Substitutions in a nanobody against an Amycolatopsis DUF3168 protein

Target, a DUF3168 domain-containing protein from Amycolatopsis: MRFVVELGDLIARHLAAAGVGIYRADAGYAATETGIVFGGLPADPPRALALLLYPLTHDTDADAEYGLRIRFRSAGQDPRDLFDLVDGAFDALAGASEQQLGLGVHLVSRETSNPSGTDQNGRYVHTDTYRIRAHHPTRYRQ

Starting nanobody, numbered sequentially: EVQLVESGGGLVQAGGSLRLSCVASGITFGDHHSAWYRQPPGNERDWVATIGKDETNYADSVKGRFTVSRDNAKNTLYLQMNSLEPEDTATYYCWDVEYDIWGQGTLVTVSS

The predicted pose of the binder on its target:
């Protein structure tokens, strides 16, 4: 079961539908676009969100929690643009549930929001971590 | 400056135990999401365990044998590895999710 892959795809599509950025299967982005990608921040486009899902806890019957790290970068060195990107994602994600995301999601909440230095070109980076609680049934967890 | 340093790896016979340590400097683990990963020879890096504020989670292959913990007074993340199998042979890395930094790794070799 590729639950984490499906959850990541749903989150990226939700962010794109909310106007936070562009999500594309071919990963090609114009320099003027805000790219939604997985993993780490790419060299291009300059303005981007990089999503990473990781397991956080699996200690209840069928309920699991996942961490979602989002690294944000604005195109320039304007901190207001970076903050707008961060807030746009927060507005789209905080308090989201199955009605917004599907896939058994009970709740999405932001746990941390911190500046994270600069990338290799001196562009400011910001990192949020979210907790996602979801029903993820397995063979022994219904 | 900012770094994570793993230690405690080595050669151990199957069925044995090791405790790995990951000491942070320049940052504080605190309640950050942190994890252990491992990279078997010639393979990709695999998730082993995650520790959050008060929660832990484990890959199925290590559940019941490995325990992750954190001592904030020593700014150290631990991985206790019991009942080791040859399949556990790998370089083990610690990762701080929020700072997105990795240690250099510590090699664990489990012989039959």
């Amino acid at each position: 079961m590729r639950f984490v892959v499906e959850l990541g795809d749903l989150i990226a599509r939700h962010l794109a539908a909310a106007g936070v950025g562009i999500y594309r299967a071919d990963a090609g982005y114009a320099a003027t676009e805000t790219g939604i990608v997985f993993g780490g921040l790419p060299a291009d486009p300059p303005r981007a969100l990089a999503l990473l899902l990781y397991p956080l806890t699996h200690d209840t019957d069928a309920d699991a929690e996942y961490g979602l790290r989002i690294r944000f970068r604005s195109a320039g060195q304007d901190p207001r643009d970076l903050f707008d990107l961060v807030d746009g994602a927060f507005d789209a994600l905080a308090g989201a549930s199955e009605q917004q995301l599907g896939l058994g999601v009970h709740l999405v909440s932001r746990e941390t929001s911190n500046p994270s230095g600069t990338d290799q070109n001196g562009r400011y980076v910001h990192t949020d971590t979210y907790r996602i609680r979801a029903h993820h049934p397995t063979r022994y967890r219904q | 400056e900012v770094q994570l340093v793993e230690s405690g790896g080595g050669l151990v016979q199957a069925g044995g135990s090791l405790r790995l340590s990951c000491v942070a400097s320049g940052i504080t683990f605190g309640d950050h999401h942190s994890a252990w990963y491992r990279q078997p020879p010639g393979n990709e890096r695999d998730w082993v365990a995650t520790i959050g504020k008060d929660e832990t989670n484990y890959a199925d292959s290590v559940k019941g044998r490995f325990t992750v913990s954190r001592d904030n007074a020593k700014n150290t993340l631990y991985l206790q590895m019991n009942s080791l199998e040859p399949e556990d042979t790998a370089t083990y890395y610690c990762w701080d999710v929020e700072y997105d930094i990795w240690g250099q790794g510590t090699l664990v070799t489990v012989s039959s």

All structures and binding changes described here were computational predictions, not experimental observations.

Mutant 1. T56Q+V97N ranked about level with the starting design, which remained the current lead. In CDR3, N97 kept valine's packing against target Y54 and R69 and added hydrogen bonds to both. Binder E98, however, lost its hydrogen bonds to target T112 and N114, perhaps cancelling that gain. In CDR2, Q56 gave up only marginal contact.

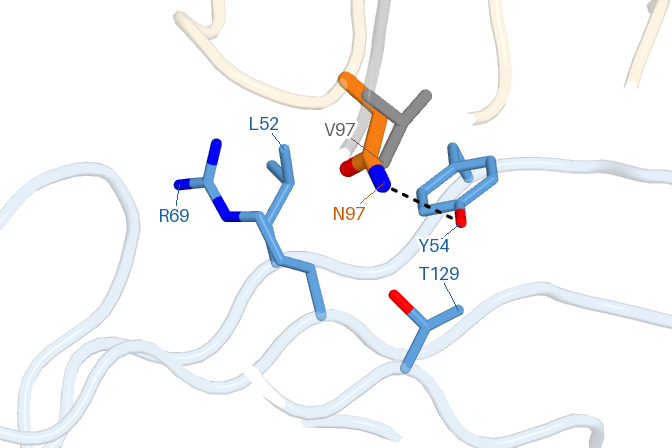
V97N, with the old side chain in gray, the new in orange, and target L52, Y54, R69 and T129 in blue. Dashes in these pictures mark polar contacts in a single prediction; the text goes by what most predictions agree on, which may be fewer bonds.

Mutant 2. G30S+H33Y was predicted to destabilize the complex, and no reliable binding geometry emerged. Of these CDR1 residues, G30 had made no consistent contact, whereas H33 had hydrogen-bonded to target Y54 and E111. The longer tyrosine may have been unable to reproduce those bonds.

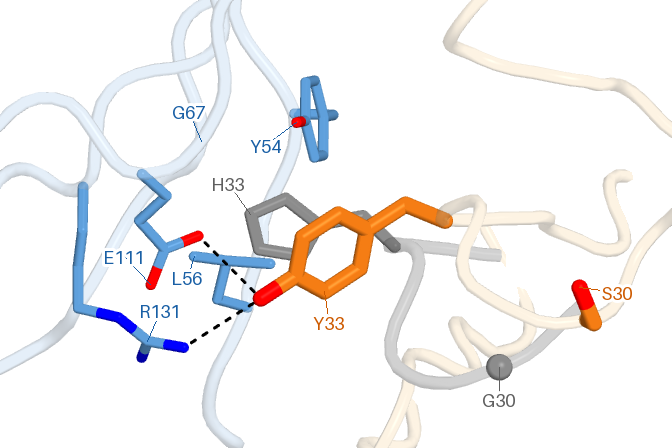
G30S+H33Y with target Y54, L56, E111 and R131.

Mutant 3. H33V+D100Y ranked lower and could not be placed with confidence. Valine lacked the hydrogen-bonding groups of binder H33, while tyrosine removed the charge behind the salt bridge from D100, in CDR3, to target R69. Either loss could have been responsible.

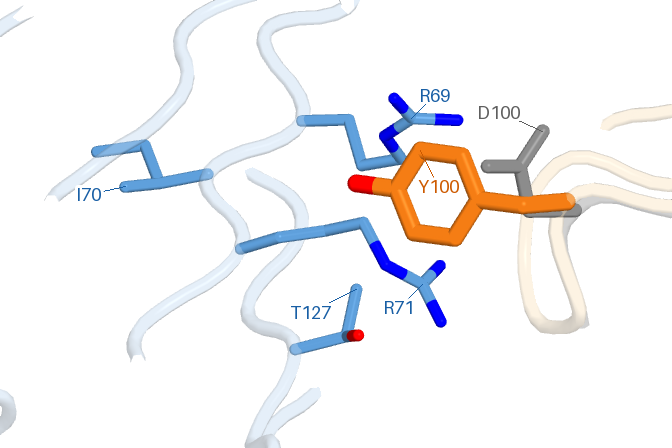
D100Y laid onto the current lead's pose, near target R69, R71 and T127.

Mutant 4. For N57Y+D100Q, predicted affinity was lower and the binding mode uncertain. N57, in CDR2, had rested against target L56, T57 and H58, where an aromatic ring may have been too bulky. Glutamine kept binder position 100 polar but offered target R69 no opposing charge.

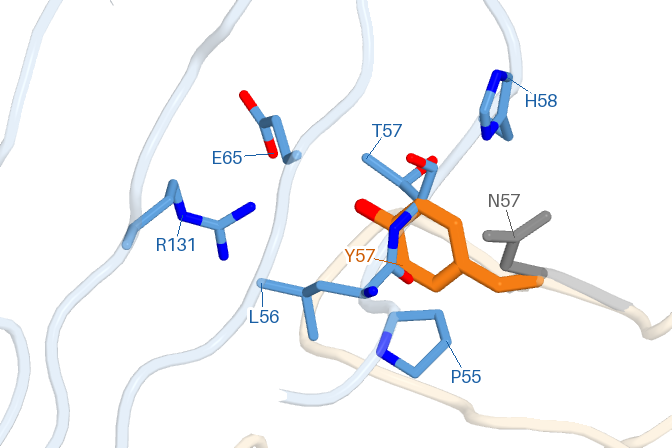
N57Y laid onto the current lead's pose, near target L56, T57 and H58.

Mutant 5. N57V+E98H ranked lower, with no dependable pose to inspect. Binder E98 had hydrogen-bonded to target T112 and N114, an arrangement histidine might not have matched. The branched, nonpolar valine at binder position 57 could also have contributed.

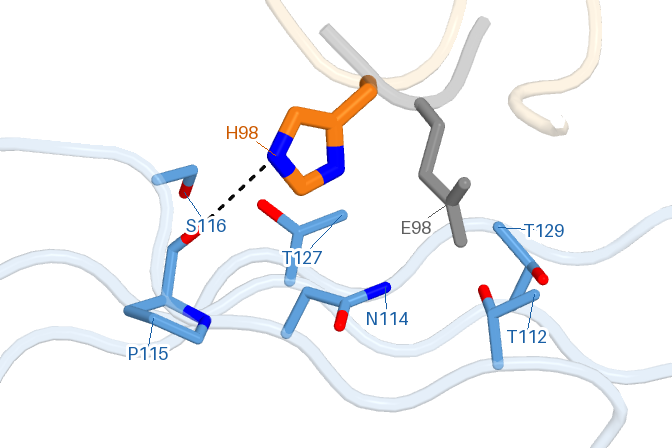
E98H with target T112, N114, T127 and T129.

Mutant 6. V97S+D100L was predicted to destabilize the complex and left its geometry unresolved. Serine offered less surface than valine for packing against target Y54 and R69, and leucine could not form a salt bridge, so both plausibly loosened CDR3's hold on that arginine.

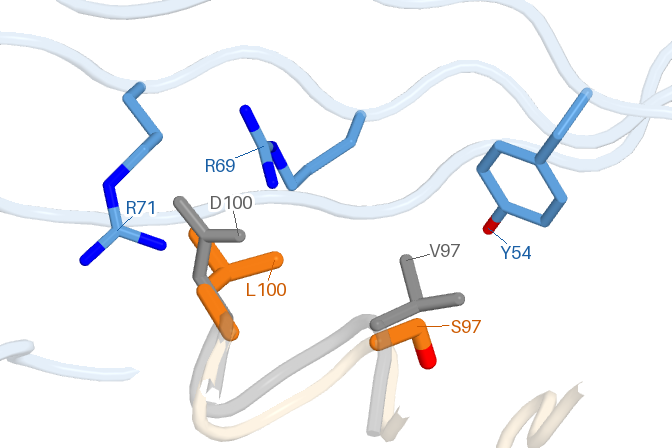
V97S+D100L superimposed on the current lead's pose, with target Y54, R69 and R71.

Mutant 7. Predicted affinity was lower with E55L+D100Y, which found no convincing placement. Binder E55 and D100 had formed salt bridges with target R131 and R69, respectively. Their uncharged replacements probably left those arginines without partners.

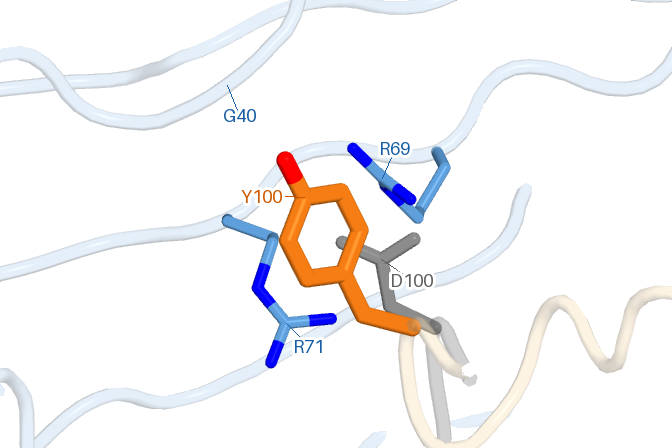
D100Y superimposed on the current lead's pose, with target G40, R69 and R71.

Mutant 8. V97A+E98K ranked lower, and its new contacts could not be trusted. Alanine trimmed the side chain that had lain against target Y54. Lysine reversed the charge at binder position 98, possibly sacrificing the hydrogen bonds to target T112 and N114 while repelling nearby arginines.

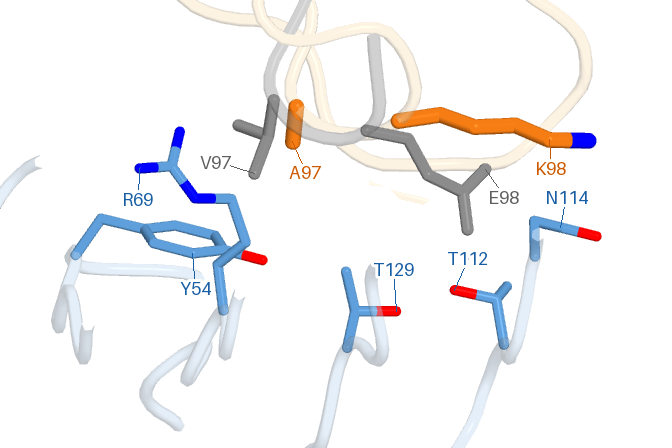
V97A+E98K laid onto the current lead's pose, near target Y54, R69, T112 and N114.

Mutant 9. E55D+V97I was predicted to stabilize the complex and became the current lead. The shorter D55 stopped packing against target T57 but kept the salt bridge to R131, still close to the target's like-charged E65. I97 retained valine's packing and added a backbone hydrogen bond to target R69, while binder E98 gained contact with target T127. CDR3 may have seated more snugly, although neither substitution was tested alone.

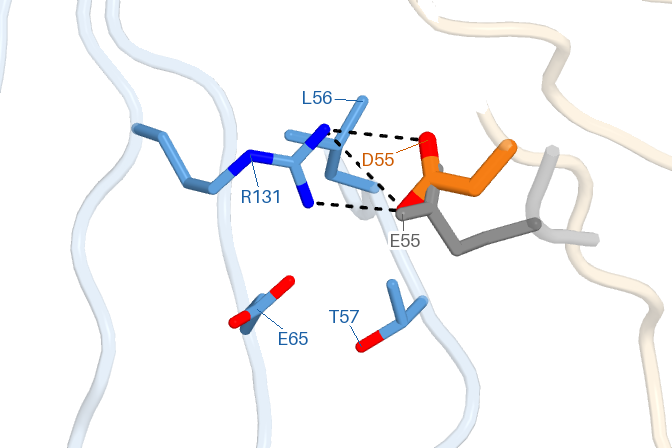
E55D with target T57, E65 and R131.

Mutant 10. H33Y+N57I ranked far lower than the current lead and yielded no reliable pose. Binder H33 had nestled against target Y54, L56 and T129 while hydrogen-bonding to Y54 and E111. As in mutant 2, tyrosine may have fitted this site poorly, and isoleucine may also have crowded target L56 and T57.

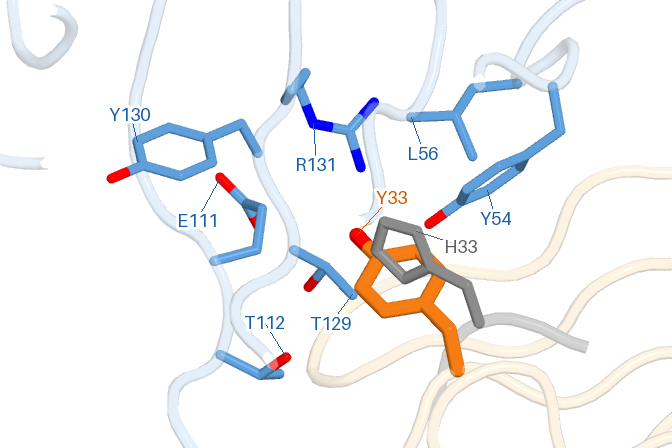
H33Y with target Y54, L56, E111 and T129.

Mutant 11. With N57G+Y58M, predicted affinity was far higher, and both substitutions were carried forward. Where asparagine had packed against target L56 and T57, G57 formed a backbone-to-backbone hydrogen bond with L56, and binder D55 regained contact with target T57. M58 only grazed target H58, replacing a tyrosine with no persistent contact. Glycine perhaps let CDR2 approach the target strand more closely, but its effect was not separated from methionine's.

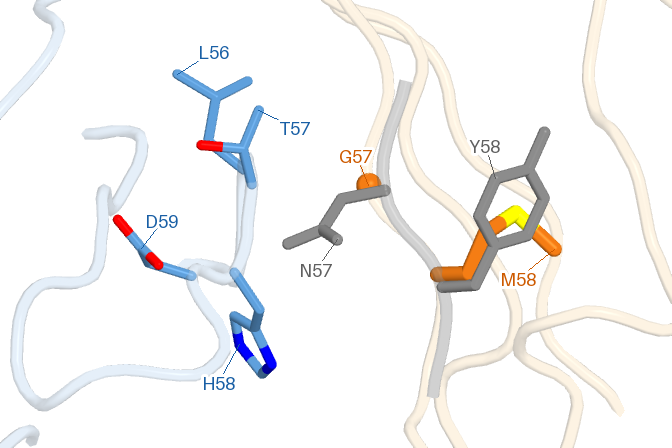
N57G+Y58M with target L56, T57, H58 and D59.

Mutant 12. Y99W+D100N was predicted to destabilize the complex greatly. Binder Y99 had touched target S116 and made a backbone hydrogen bond to R71, and W99 kept neither interaction. N100 still lay against target R69 but lost the salt bridge. Aspartate's shape without its charge may have been insufficient, though the losses at position 99 could equally have mattered.

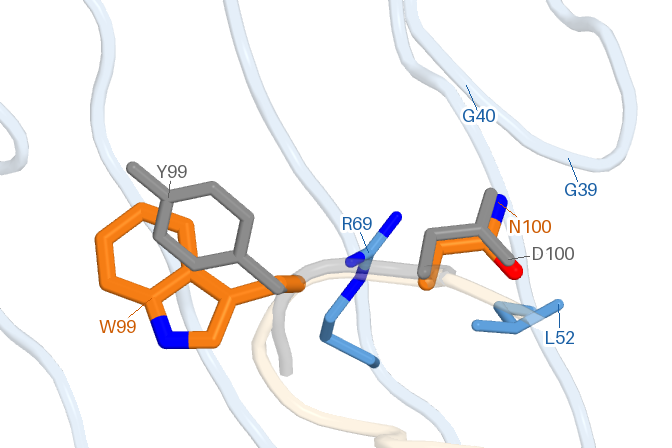
Y99W+D100N near target G40, L52 and R69, with the old binder laid onto the new pose.

Mutant 13. T50F+T56M ranked lower. In CDR2, F50 still packed against target L56 but lacked the hydroxyl that had bonded to the backbone of target P55, and M56 made no steady contact. Binder W47 gained contact with target L56, yet G57 lost its backbone hydrogen bond and D55 its packing. The larger residues may have pushed CDR2 away from the strand.

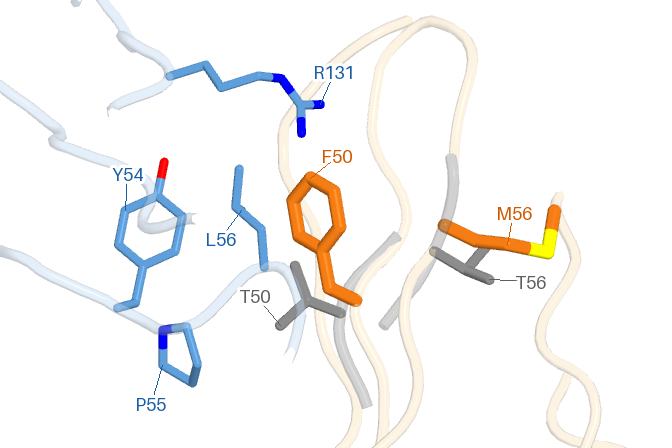
T50F+T56M with target Y54, P55, L56 and R131.

Mutant 14. T50N+D100K gave far lower predicted affinity and no trustworthy geometry. Lysine put a positive charge where aspartate had paired with target R69, probably turning attraction into repulsion. Asparagine might also have missed threonine's hydrogen bond to the target P55 backbone.

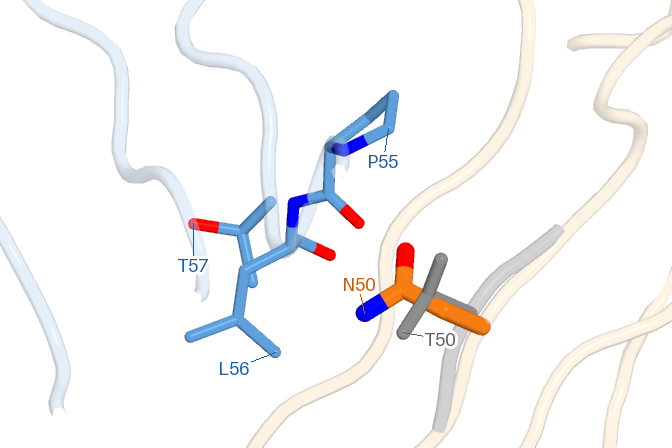
T50N laid onto the current lead's pose, near target P55, L56 and T57.

Mutant 15. G52A+Y99L ranked higher and became the current lead. In CDR2, alanine's methyl group packed against target L56, which glycine had only brushed. L99 lost tyrosine's contact with target S116 but preserved the backbone hydrogen bond to R71, and binder I97 stopped packing against target R69. The added hydrophobic contact may have outweighed these losses, but the contacts did not settle which substitution helped.

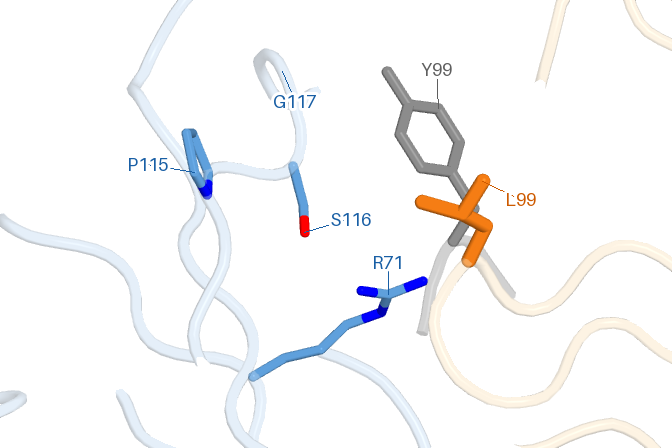
Y99L with target R71, P115, S116 and G117.

The best design overall was mutant 15, which carried G52A+E55D+N57G+Y58M+V97I+Y99L. It ranked far higher than the starting nanobody and had a confidently predicted interface.

Final sequence: EVQLVESGGGLVQAGGSLRLSCVASGITFGDHHSAWYRQPPGNERDWVATIAKDDTGMADSVKGRFTVSRDNAKNTLYLQMNSLEPEDTATYYCWDIELDIWGQGTLVTVSS

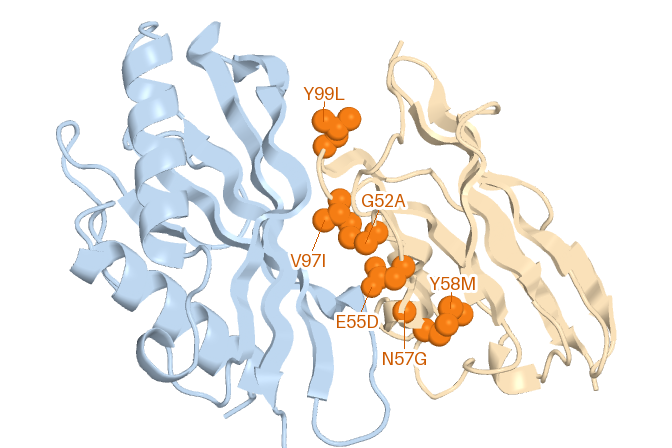
The final complex, with the target in pale blue, the binder in pale orange and the substituted side chains as orange spheres.

Taken together, the predictions favored a binder that met the target's strands with acidic residues and compact packing. Binder D55 and D100 paired with target R131 and R69, and E98 hydrogen-bonded to target T112 and N114. Histidine at binder position 33 linked target Y54 and E111, while threonine at 50 reached the target P55 backbone. Nonpolar contact came from binder W47, A52, W95 and I97, against target P55, L56, L52 and Y54, respectively. Leucine at 99 preserved a backbone bond to target R71. Glycine at 57 was favored alongside M58, although its backbone bond was not evident in the final interface.

The predictions argued against removing or reversing the negative charges at binder positions 55, 98 and 100, replacing H33 or T50, shrinking residue 97, or placing bulky or branched side chains at 57 or tryptophan at 99. Because every mutant combined substitutions, these preferences for individual positions remained inferences.